# Mutating an antibody Fv against a winged helix-turn-helix protein

The target was a winged helix-turn-helix domain-containing protein from Chloroflexota.

Target sequence: MVDKRRDSINEKKIMAQHPDPKKKGVRISQEKYDIMRAAILEALHEHPQLKFQELAKIVEEKLSGRFDGSILWYMTAVKLDMEVKKEIERVPGTRPHLLRLVKS

Starting Fv, numbered sequentially along each chain: VH: QITLKESGPTLVKPTQTLTLTCTFSGFSFSTGKVALSWIRQPPGKALEWLASIYWRGIKYNNPSLKSRLTVTKDTSKNQVVLTMTNMDPVDTATYYCARSRFKFLLLLNFDVWGQGTLVTVSS VL: DIQMTQSPSSLSTSVGDRVTITCRASQGISKFLAWYQQKPGKAPKLLIYAADKLESGVASRFSGSGSGTDFTFTISSLQPEDVATYFCQQYLRVPPTFGQGTKLEIK

A model of the two together, with the target as the first chain:
């Protein structure tokens, strides 16, 4: 166990859920969740439909040098939770699957 | 020159619906990649964010007021409209229209403000 | 919602003095904090964004610092035209929320 965890023991956490009910969610920093969610939303406001790899590139460009942790890992976790919460969705009938903001 | 101007009634009776219009100029809402927001300030109190609408039409309302608020846009008229139902004297405030620009990540800070319009809710 | 608490609530000082105002967020907001100036009867004016970045056209005597939960706004040398209320605003989480303000006056 590394000493790094002592510096974050009072950090507020959130359970980021997975859409597959067979899979467990992950607990992550509320601050990191919020930063990542904002970047994902901004990318999809700018580009109404994106493939996952396109979203990852845009989010990396927005957060590189300004985010503590693996951008791709956190983006994946937060994107999945945003799907559970109905903030984003896969566009029906697209291959490869495109992501978009849920209207209303 | 970027401008935002709020217009609408200055006196509203309790239970009535308030409709405010923000008319903007000097930028393209659809290609400017911005959000327009409604923010109010009761006399002598902190500012409170009410609602935002993004250039592609996605909307967010303050959860504490969600059922009372509707925000719409009419890009052909350079307008954004706030409707707030069931007004009460505690809603007396100066109501502002404000802009957020894309280059500060999606997160809402407000780089241009209208002059504001005082709305008094009284019988 | 993230609560923003400013200190002090009011301040009276002399032209040329250094002014310091603090803002505390109830949760970590990284550097997603803005500072505004509001003169009586006027709309707020954005001075600083991203905690420490000066908005275009804003005088260099204004500055900001901080990250996480604790933030500081500074006027290096107070000018007469700086009489106003100053307030912070977090913009990491919806709803964006504002501090109650610090009223700055000149003795």
């Amino acid at each position: 166990m590394v000493d790094k965890r002592r510096d974050s023991i009072n950090e507020k956490k959130i359970m980021a859920q997975h859409p597959d009910p067979k899979k467990k969610g992950v607990r992550i920093s509320q601050e990191k969740y919020d930063i990542m969610r904002a970047a994902i939303l901004e990318a999809l406001h700018e580009h109404p439909q994106l493939k996952f790899q396109e979203l990852a590139k845009i989010v990396e460009e927005k957060l590189s040098g300004r985010f503590d942790g693996s951008i791709l890992w956190y983006m994946t976790a937060v994107k999945l939770d945003m799907e559970v919460k109905k903030e984003i969705e896969r566009v029906p009938g697209t291959r490869p699957h495109l992501l978009r903001l849920v209207k209303s | 020159q970027i401008t935002l101007k709020e217009s609408g009634p200055t006196l509203v009776k309790p239970t009535q619906t308030l409709t405010l219009t923000c008319t903007f100029s000097g930028f393209s809402f659809s290609t400017g990649k911005v959000a327009l927001s409604w923010i109010r300030q009761p006399p002598g109190k902190a500012l409170e964010w009410l609602a935002s609408i993004y250039w592609r039409g996605i909307k967010y309302n303050n959860p504490s007021l969600k059922s009372r608020l509707t925000v719409t846009k009419d890009t052909s008229k350079n307008q954004v409209v706030l409707t707030m139902t069931n007004m009460d004297p505690v809603d007396t405030a100066t109501y502002y229209c404000a802009r957020s620009r894309f280059k500060f990540l999606l997160l809402l800070n407000f780089d241009v403000w209208g002059q504001g319009t005082l709305v008094t809710v009284s019988s | 919602d993230i609560q923003m608490t400013q200190s002090p609530s009011s301040l009276s000082t002399s032209v040329g003095d250094r002014v310091t105002i603090t803002c505390r967020a109830s949760q970590g907001i990284s550097k997603f904090l803005a500072w505004y100036q509001q003169k009586p009867g006027k709309a707020p004016k954005l001075l600083i964004y991203a905690a420490d970045k000066l908005e275009s056209g804003v005088a260099s005597r204004f500055s900001g610092s901080g990250s996480g939960t604790d933030f500081t706004f500074t006027i290096s040398s107070l000018q007469p035209e700086d009489v106003a209320t100053y307030f912070c605003q977090q913009y990491l989480r919806v709803p964006p929320t504002f501090g109650q303000g610090t009223k700055l006056e000149i003795k």

All structures and binding outcomes described here were computed, and none was measured.

## The heavy-chain CDR3 loop

Round 1 introduced heavy-chain K103E, and predicted binding improved. Neither the lysine nor the glutamate held a steady contact with the target, but the interface changed elsewhere. Heavy-chain K33 gained a salt bridge to target E42, and heavy-chain L105 settled against target A38. Hydrogen bonds from heavy-chain R56 to the target E46 backbone and from heavy-chain Y60 to target H45 were lost, as was the contact of heavy-chain F102 with target E42. The charge reversal may have helped indirectly, by changing how the loop sat. This variant became the working design.

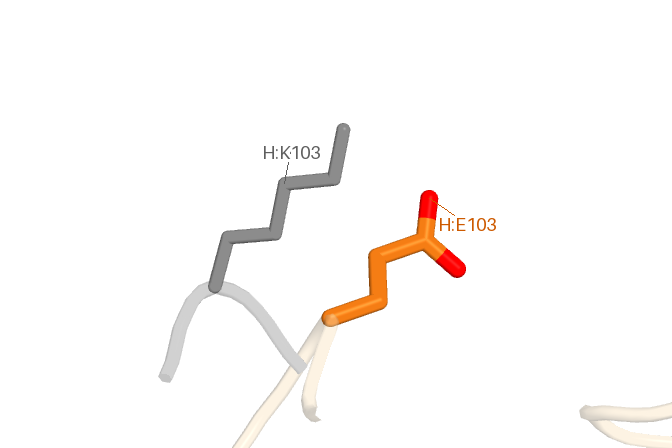
Heavy-chain K103E, with the old side chain gray and the new one orange; target residues, blue in close-ups, are too distant to appear here. Throughout, dashed lines are the polar contacts of just the one model drawn; the discussion ignores those that don't recur across predictions.

Round 2 tested heavy-chain L105I, and the result was much poorer predicted binding. The leucine had rested against target A38 and A39 while its backbone hydrogen-bonded to target E42. Isoleucine kept only the backbone bond. Heavy-chain K33 also lost its salt bridges to target E42 and E46, and heavy-chain L106 left target H45, although heavy-chain F102 regained target E42. Isoleucine branches closer to the backbone than leucine, a shape that apparently fitted this helix face badly. The leucine was retained.

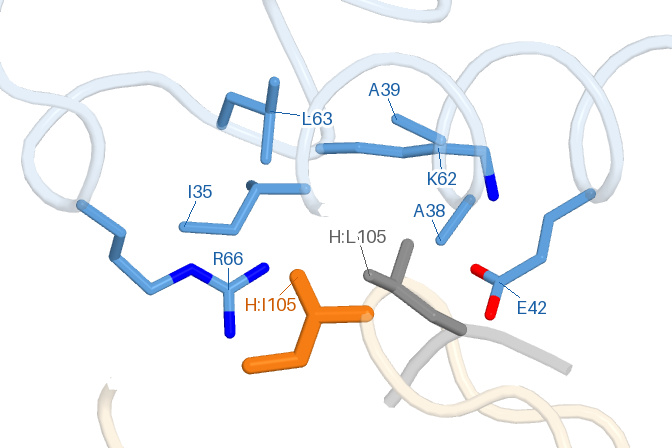
Heavy-chain L105I among target I35, A38, A39, E42, K62, L63 and R66.

## The CDR3 loops and heavy-chain CDR2

For light-chain L92K in round 3, the model predicted severely impaired binding. The leucine, in CDR3, had lain against target D34 and I35, whereas the lysine variant could not be placed reliably on the target. A nearby aspartate might seem to invite a positive charge, but the nonpolar contact with target I35 probably mattered more. The mutation was dropped.

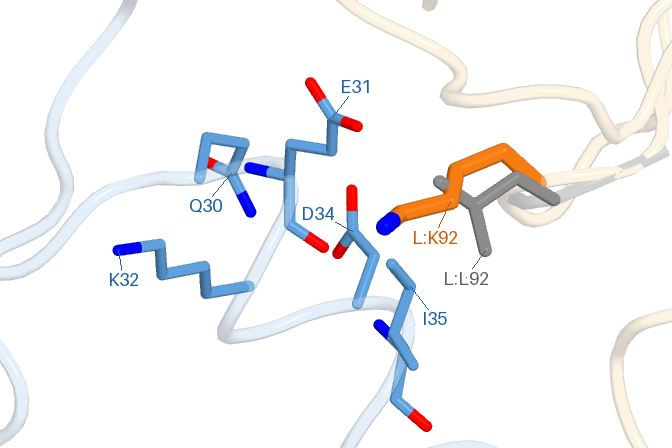
Light-chain L92K laid onto the earlier pose, with target Q30, E31, K32, D34 and I35.

When heavy-chain Y54R was introduced in round 4, predicted affinity fell steeply. This CDR2 tyrosine had packed against target H45, and with arginine there the model found no dependable binding arrangement. An aromatic ring offers histidine a flat, uncharged surface, which a flexible cation presumably could not reproduce. The tyrosine stayed.

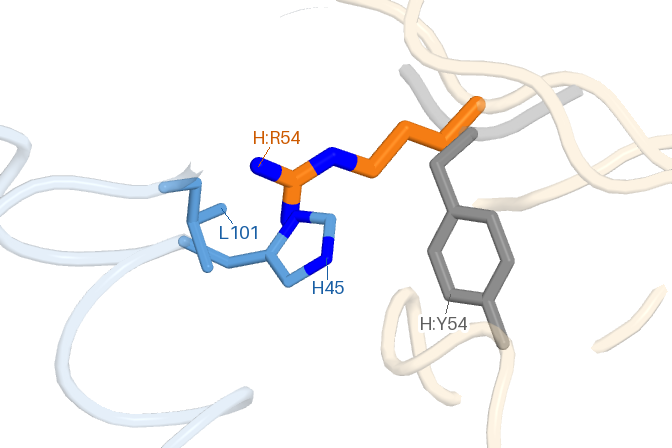
Heavy-chain Y54R laid onto the earlier pose, with target H45 and L101.

The round 5 binder, carrying heavy-chain F102L, was expected to bind more tightly than the working design. This CDR3 phenylalanine had lacked a steady target contact since round 1, and leucine made none either. The only contact change was that heavy-chain L107 eased away from target A38, which did not by itself explain the gain. The mutation joined heavy-chain K103E in the working design.

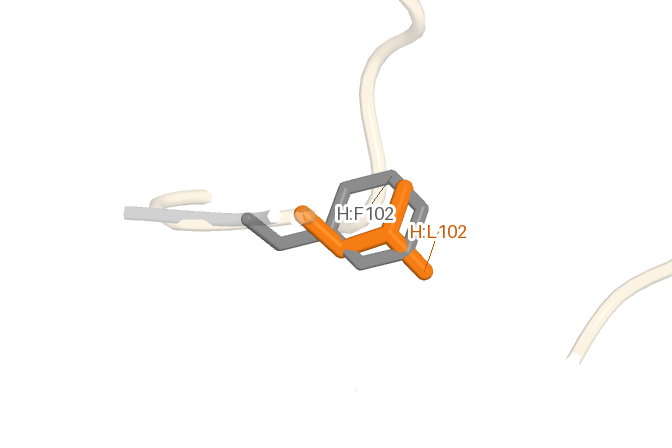
Heavy-chain F102L, with no target residue near enough to be drawn.

After heavy-chain W55F in round 6, predicted binding was essentially unchanged. The CDR2 tryptophan only grazed target H45 at this stage, and phenylalanine did the same, while heavy-chain K33 gained packing against target E46. With so little of the larger ring engaged, a smaller nonpolar one seemed an adequate substitute. It offered no advantage, however, and was not adopted.

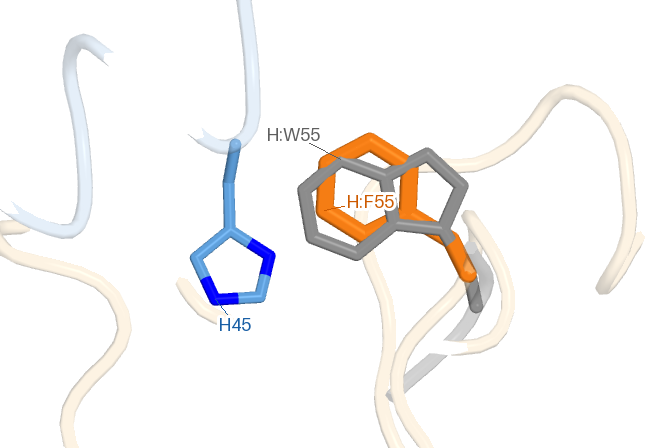
Heavy-chain W55F beside target H45.

Round 7 tried light-chain V94E, and the outcome was poorer modelled binding. Neither side chain at this CDR3 position touched the target consistently. Elsewhere, heavy-chain W55 closed onto target H45, and heavy-chain K33 packed against target E46 but also approached the like charge of target K62. These mixed changes gave no clear cause for the decline, and the valine was kept.

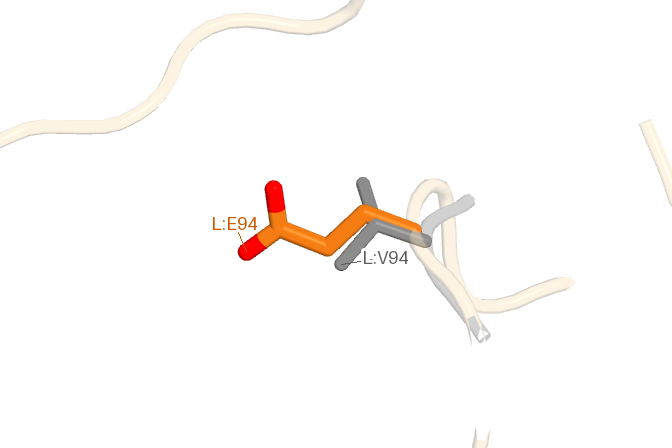
Light-chain V94E, with no target residue within drawing range.

For light-chain R93N in round 8, the computed result was greatly weakened binding. The CDR3 arginine had hydrogen-bonded to target Q30 and lain along target D34, with which it formed a salt bridge. The asparagine variant yielded no trustworthy placement. Being short and neutral, asparagine probably could supply neither the reach nor the charge that suited the aspartate, and the arginine remained.

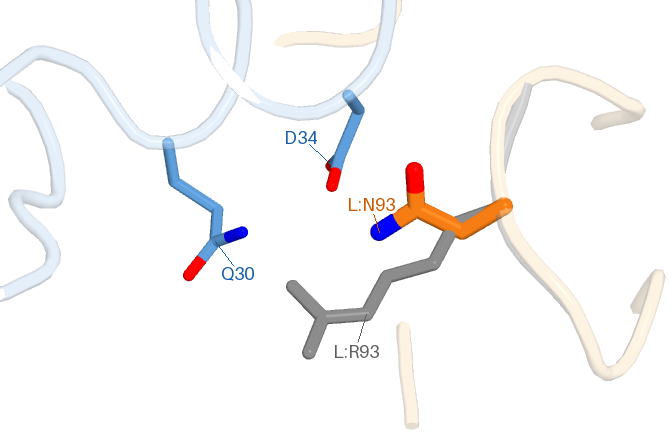
Light-chain R93N laid onto the earlier pose, with target Q30 and D34.

## Heavy-chain CDR1 and the CDR3 loops

When round 9 put heavy-chain K33D into the binder, predicted affinity dropped sharply. The CDR1 lysine had formed salt bridges with target E42 and E46, glutamates one helical turn apart. Aspartate made no lasting contact, and light-chain R93 also lost its packing against target D34. The likely cause was the exchange of a long, complementary side chain for a short one with the same charge as the acidic patch. The mutation was rejected.

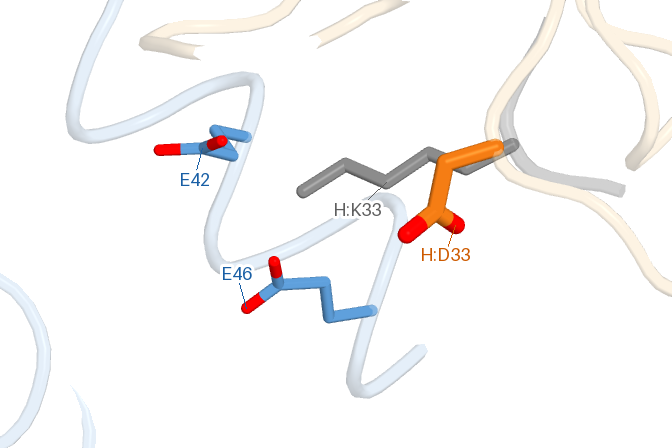
Heavy-chain K33D with target E42 and E46.

With heavy-chain L107G, the round 10 binder was expected to bind far more tightly than the working design. The CDR3 leucine had merely brushed target A38, and glycine had no steady contact. Heavy-chain K33 now packed against target E42, though it also neared target K62, and heavy-chain W55 packed against target H45. Light-chain S30 lost its packing on target E31. Glycine removes bulk and permits backbone angles that other residues resist, so it may have let the neighbouring loops seat better. The mutation was carried forward.

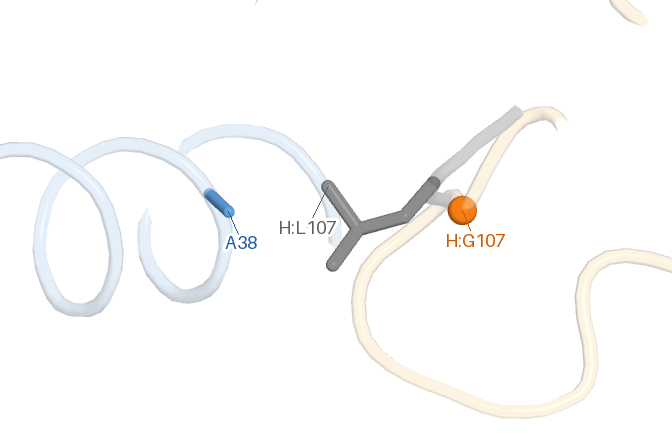
Heavy-chain L107G beside target A38.

Predicted binding after light-chain R93T, in round 11, was much reduced. Threonine still packed against target D34 but could not form the arginine's salt bridge. Taken with the asparagine result, this suggested that touching the aspartate was not enough and that the position needed a long, positively charged side chain. The working design kept its arginine.

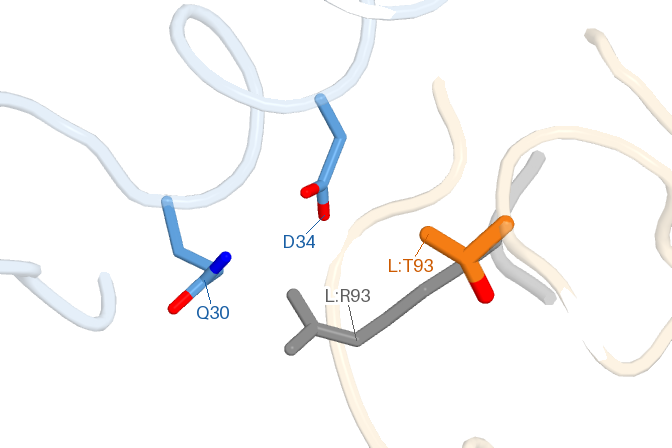
Light-chain R93T with target Q30 and D34.

Round 12 examined heavy-chain L108G, and the verdict was far poorer predicted binding. Neither residue contacted the target steadily, yet heavy-chain K33 lost its packing and salt bridge with target E42. That lysine also drew away from target K62, and heavy-chain I58 gained contact with target K103. The leucine may have supported the CDR3 loop from within the antibody, so that the benefit of glycine at the preceding position did not extend to this one. The mutation was discarded.

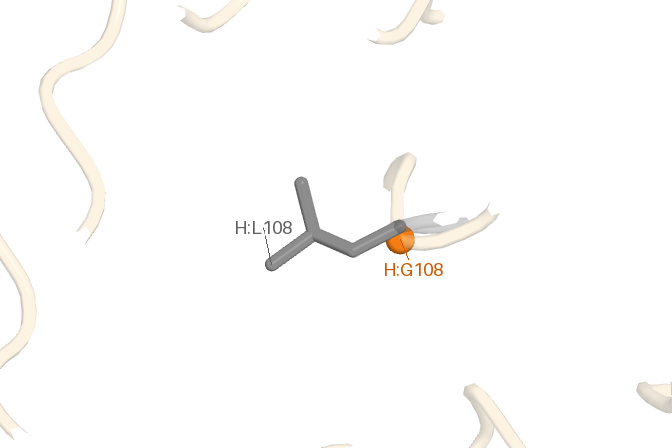
Heavy-chain L108G, with no target residue close enough to show.

Round 13 repeated light-chain V94E, now alongside heavy-chain L107G, and the model returned roughly unaltered binding. The position again had no steady contact, but the binder shifted on the target. Heavy-chain R56 packed against target E46, the heavy-chain F104 backbone hydrogen-bonded to target E42, and light-chain S30 hydrogen-bonded to target D34. Meanwhile heavy-chain K33 gave up its packing and salt bridge with target E42 and its closeness to target K62. Gains and losses apparently cancelled, so a mutation that had hurt in round 7 was neutral in this background. It was not kept.

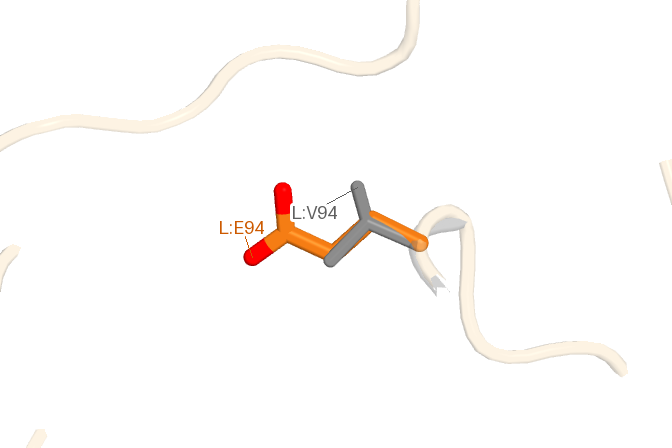
Light-chain V94E, with the old binder laid onto the new pose and no target residue near enough to be drawn.

## Heavy-chain CDR2 and light-chain CDR3

When heavy-chain Y60W entered the binder in round 14, modelled affinity fell a long way. The tyrosine had packed against target H45 and hydrogen-bonded to it. Tryptophan gave up those interactions and lay against target L41 instead. Its larger ring may have been hard to accommodate beside the helix, and it was not adopted.

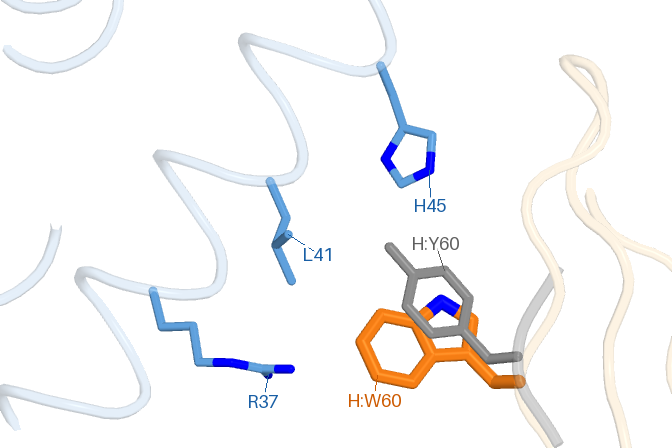
Heavy-chain Y60W with target R37, L41 and H45.

The round 15 binder, with heavy-chain Y60E, was expected to bind about as tightly as the working design. Glutamate also lost the interactions with target H45 and made no steady ones in their place. Those contacts therefore seemed dispensable, and the tryptophan penalty was more plausibly due to added bulk than to a missing hydrogen bond. With nothing gained, the tyrosine stayed.

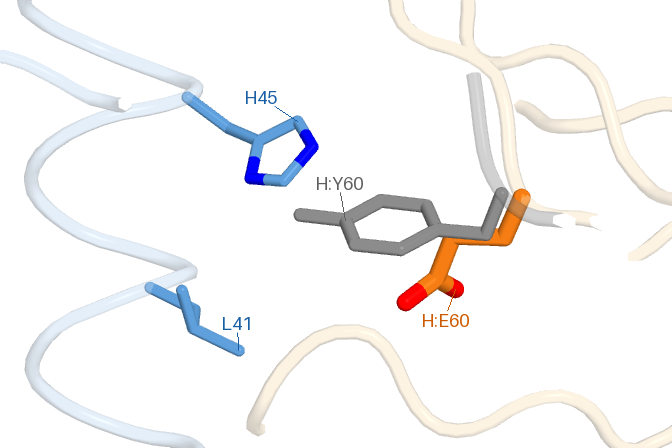
Heavy-chain Y60E with target L41 and H45.

After heavy-chain W55Y in round 16, predicted binding was reduced. By now the tryptophan packed against target H45 and E46, which tyrosine only skimmed, and heavy-chain Y60 also lost its packing against target H45. Phenylalanine had been tolerated in round 6, when the tryptophan was less engaged. Either ring size had since become important or the tyrosine hydroxyl was unwelcome, and the different backgrounds left the question open. The tryptophan was retained.

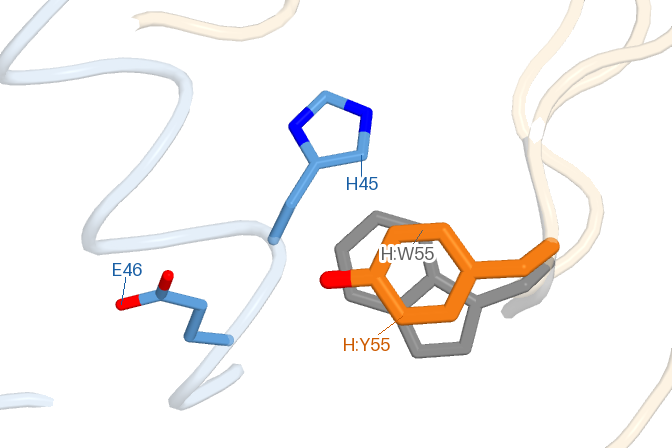
Heavy-chain W55Y with target H45 and E46.

Round 17 tested light-chain L92V, and the result was much poorer computed binding. Valine stayed against target D34 and gained a backbone hydrogen bond to target R37, but it no longer reached target I35. Light-chain Q27 lost its hydrogen bond to target K12 and light-chain R93 its packing on target D34, while light-chain S30 regained packing on target E31. Together with the lysine result, this pointed to a need for both the length and the nonpolar character of leucine. The mutation was set aside.

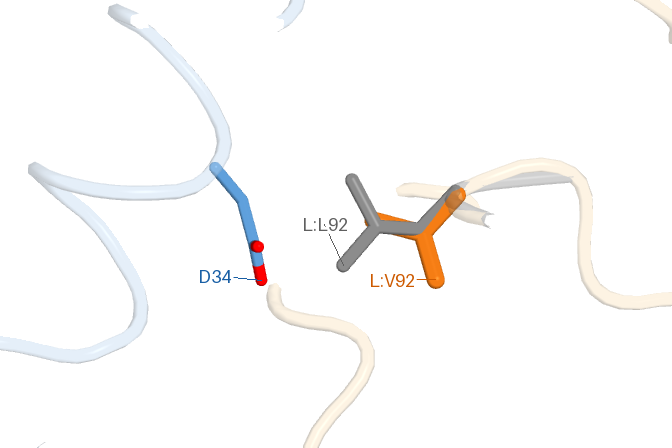
Light-chain L92V beside target D34, with the old binder laid onto the new pose.

## The interface as a whole

The best design was the one reached in round 10. It carried heavy-chain F102L, K103E and L107G, had a confidently modelled interface, and was predicted to bind far better than the starting Fv.

Final sequence: VH: QITLKESGPTLVKPTQTLTLTCTFSGFSFSTGKVALSWIRQPPGKALEWLASIYWRGIKYNNPSLKSRLTVTKDTSKNQVVLTMTNMDPVDTATYYCARSRLEFLLGLNFDVWGQGTLVTVSS VL: DIQMTQSPSSLSTSVGDRVTITCRASQGISKFLAWYQQKPGKAPKLLIYAADKLESGVASRFSGSGSGTDFTFTISSLQPEDVATYFCQQYLRVPPTFGQGTKLEIK

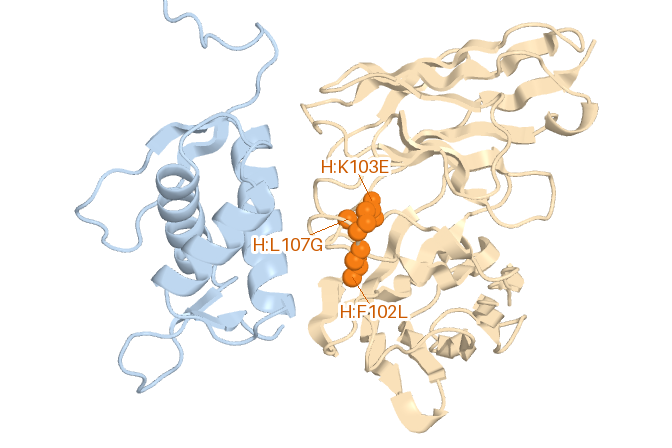
The final complex, with the target pale blue, the binder pale orange and the side chains that differ from the start shown as orange spheres.

The predictions favored a binder that matched charge and shape along the target helix running through D34, E42 and E46. Long, positive side chains suited the acidic residues, with heavy-chain K33 facing target E42 and E46 and light-chain R93 facing target D34. Leucines suited the nonpolar stretches: light-chain L92 reached target I35, and heavy-chain L105 covered target A38, A39 and L63. Heavy-chain L106, which was never mutated, lay against target L41, E42 and H45, and the backbones of heavy-chain L105 and L106 hydrogen-bonded to target E42. Around target H45, the favored residues were aromatic, namely tyrosine at heavy-chain position 54 and tryptophan at 55.

None of the retained mutations held a steady contact with the target. The predicted gains came from heavy-chain CDR3 positions beside the contacting residues, with leucine at 102, glutamate at 103 and glycine at 107. In the heavy chain, the predictions argued against an acid at 33, arginine at 54, tyrosine at 55, extra bulk at 60, isoleucine at 105 and glycine at 108. In the light chain, they argued against a shorter or charged side chain at 92 and a short, neutral one at 93, and they showed no benefit from glutamate at 94.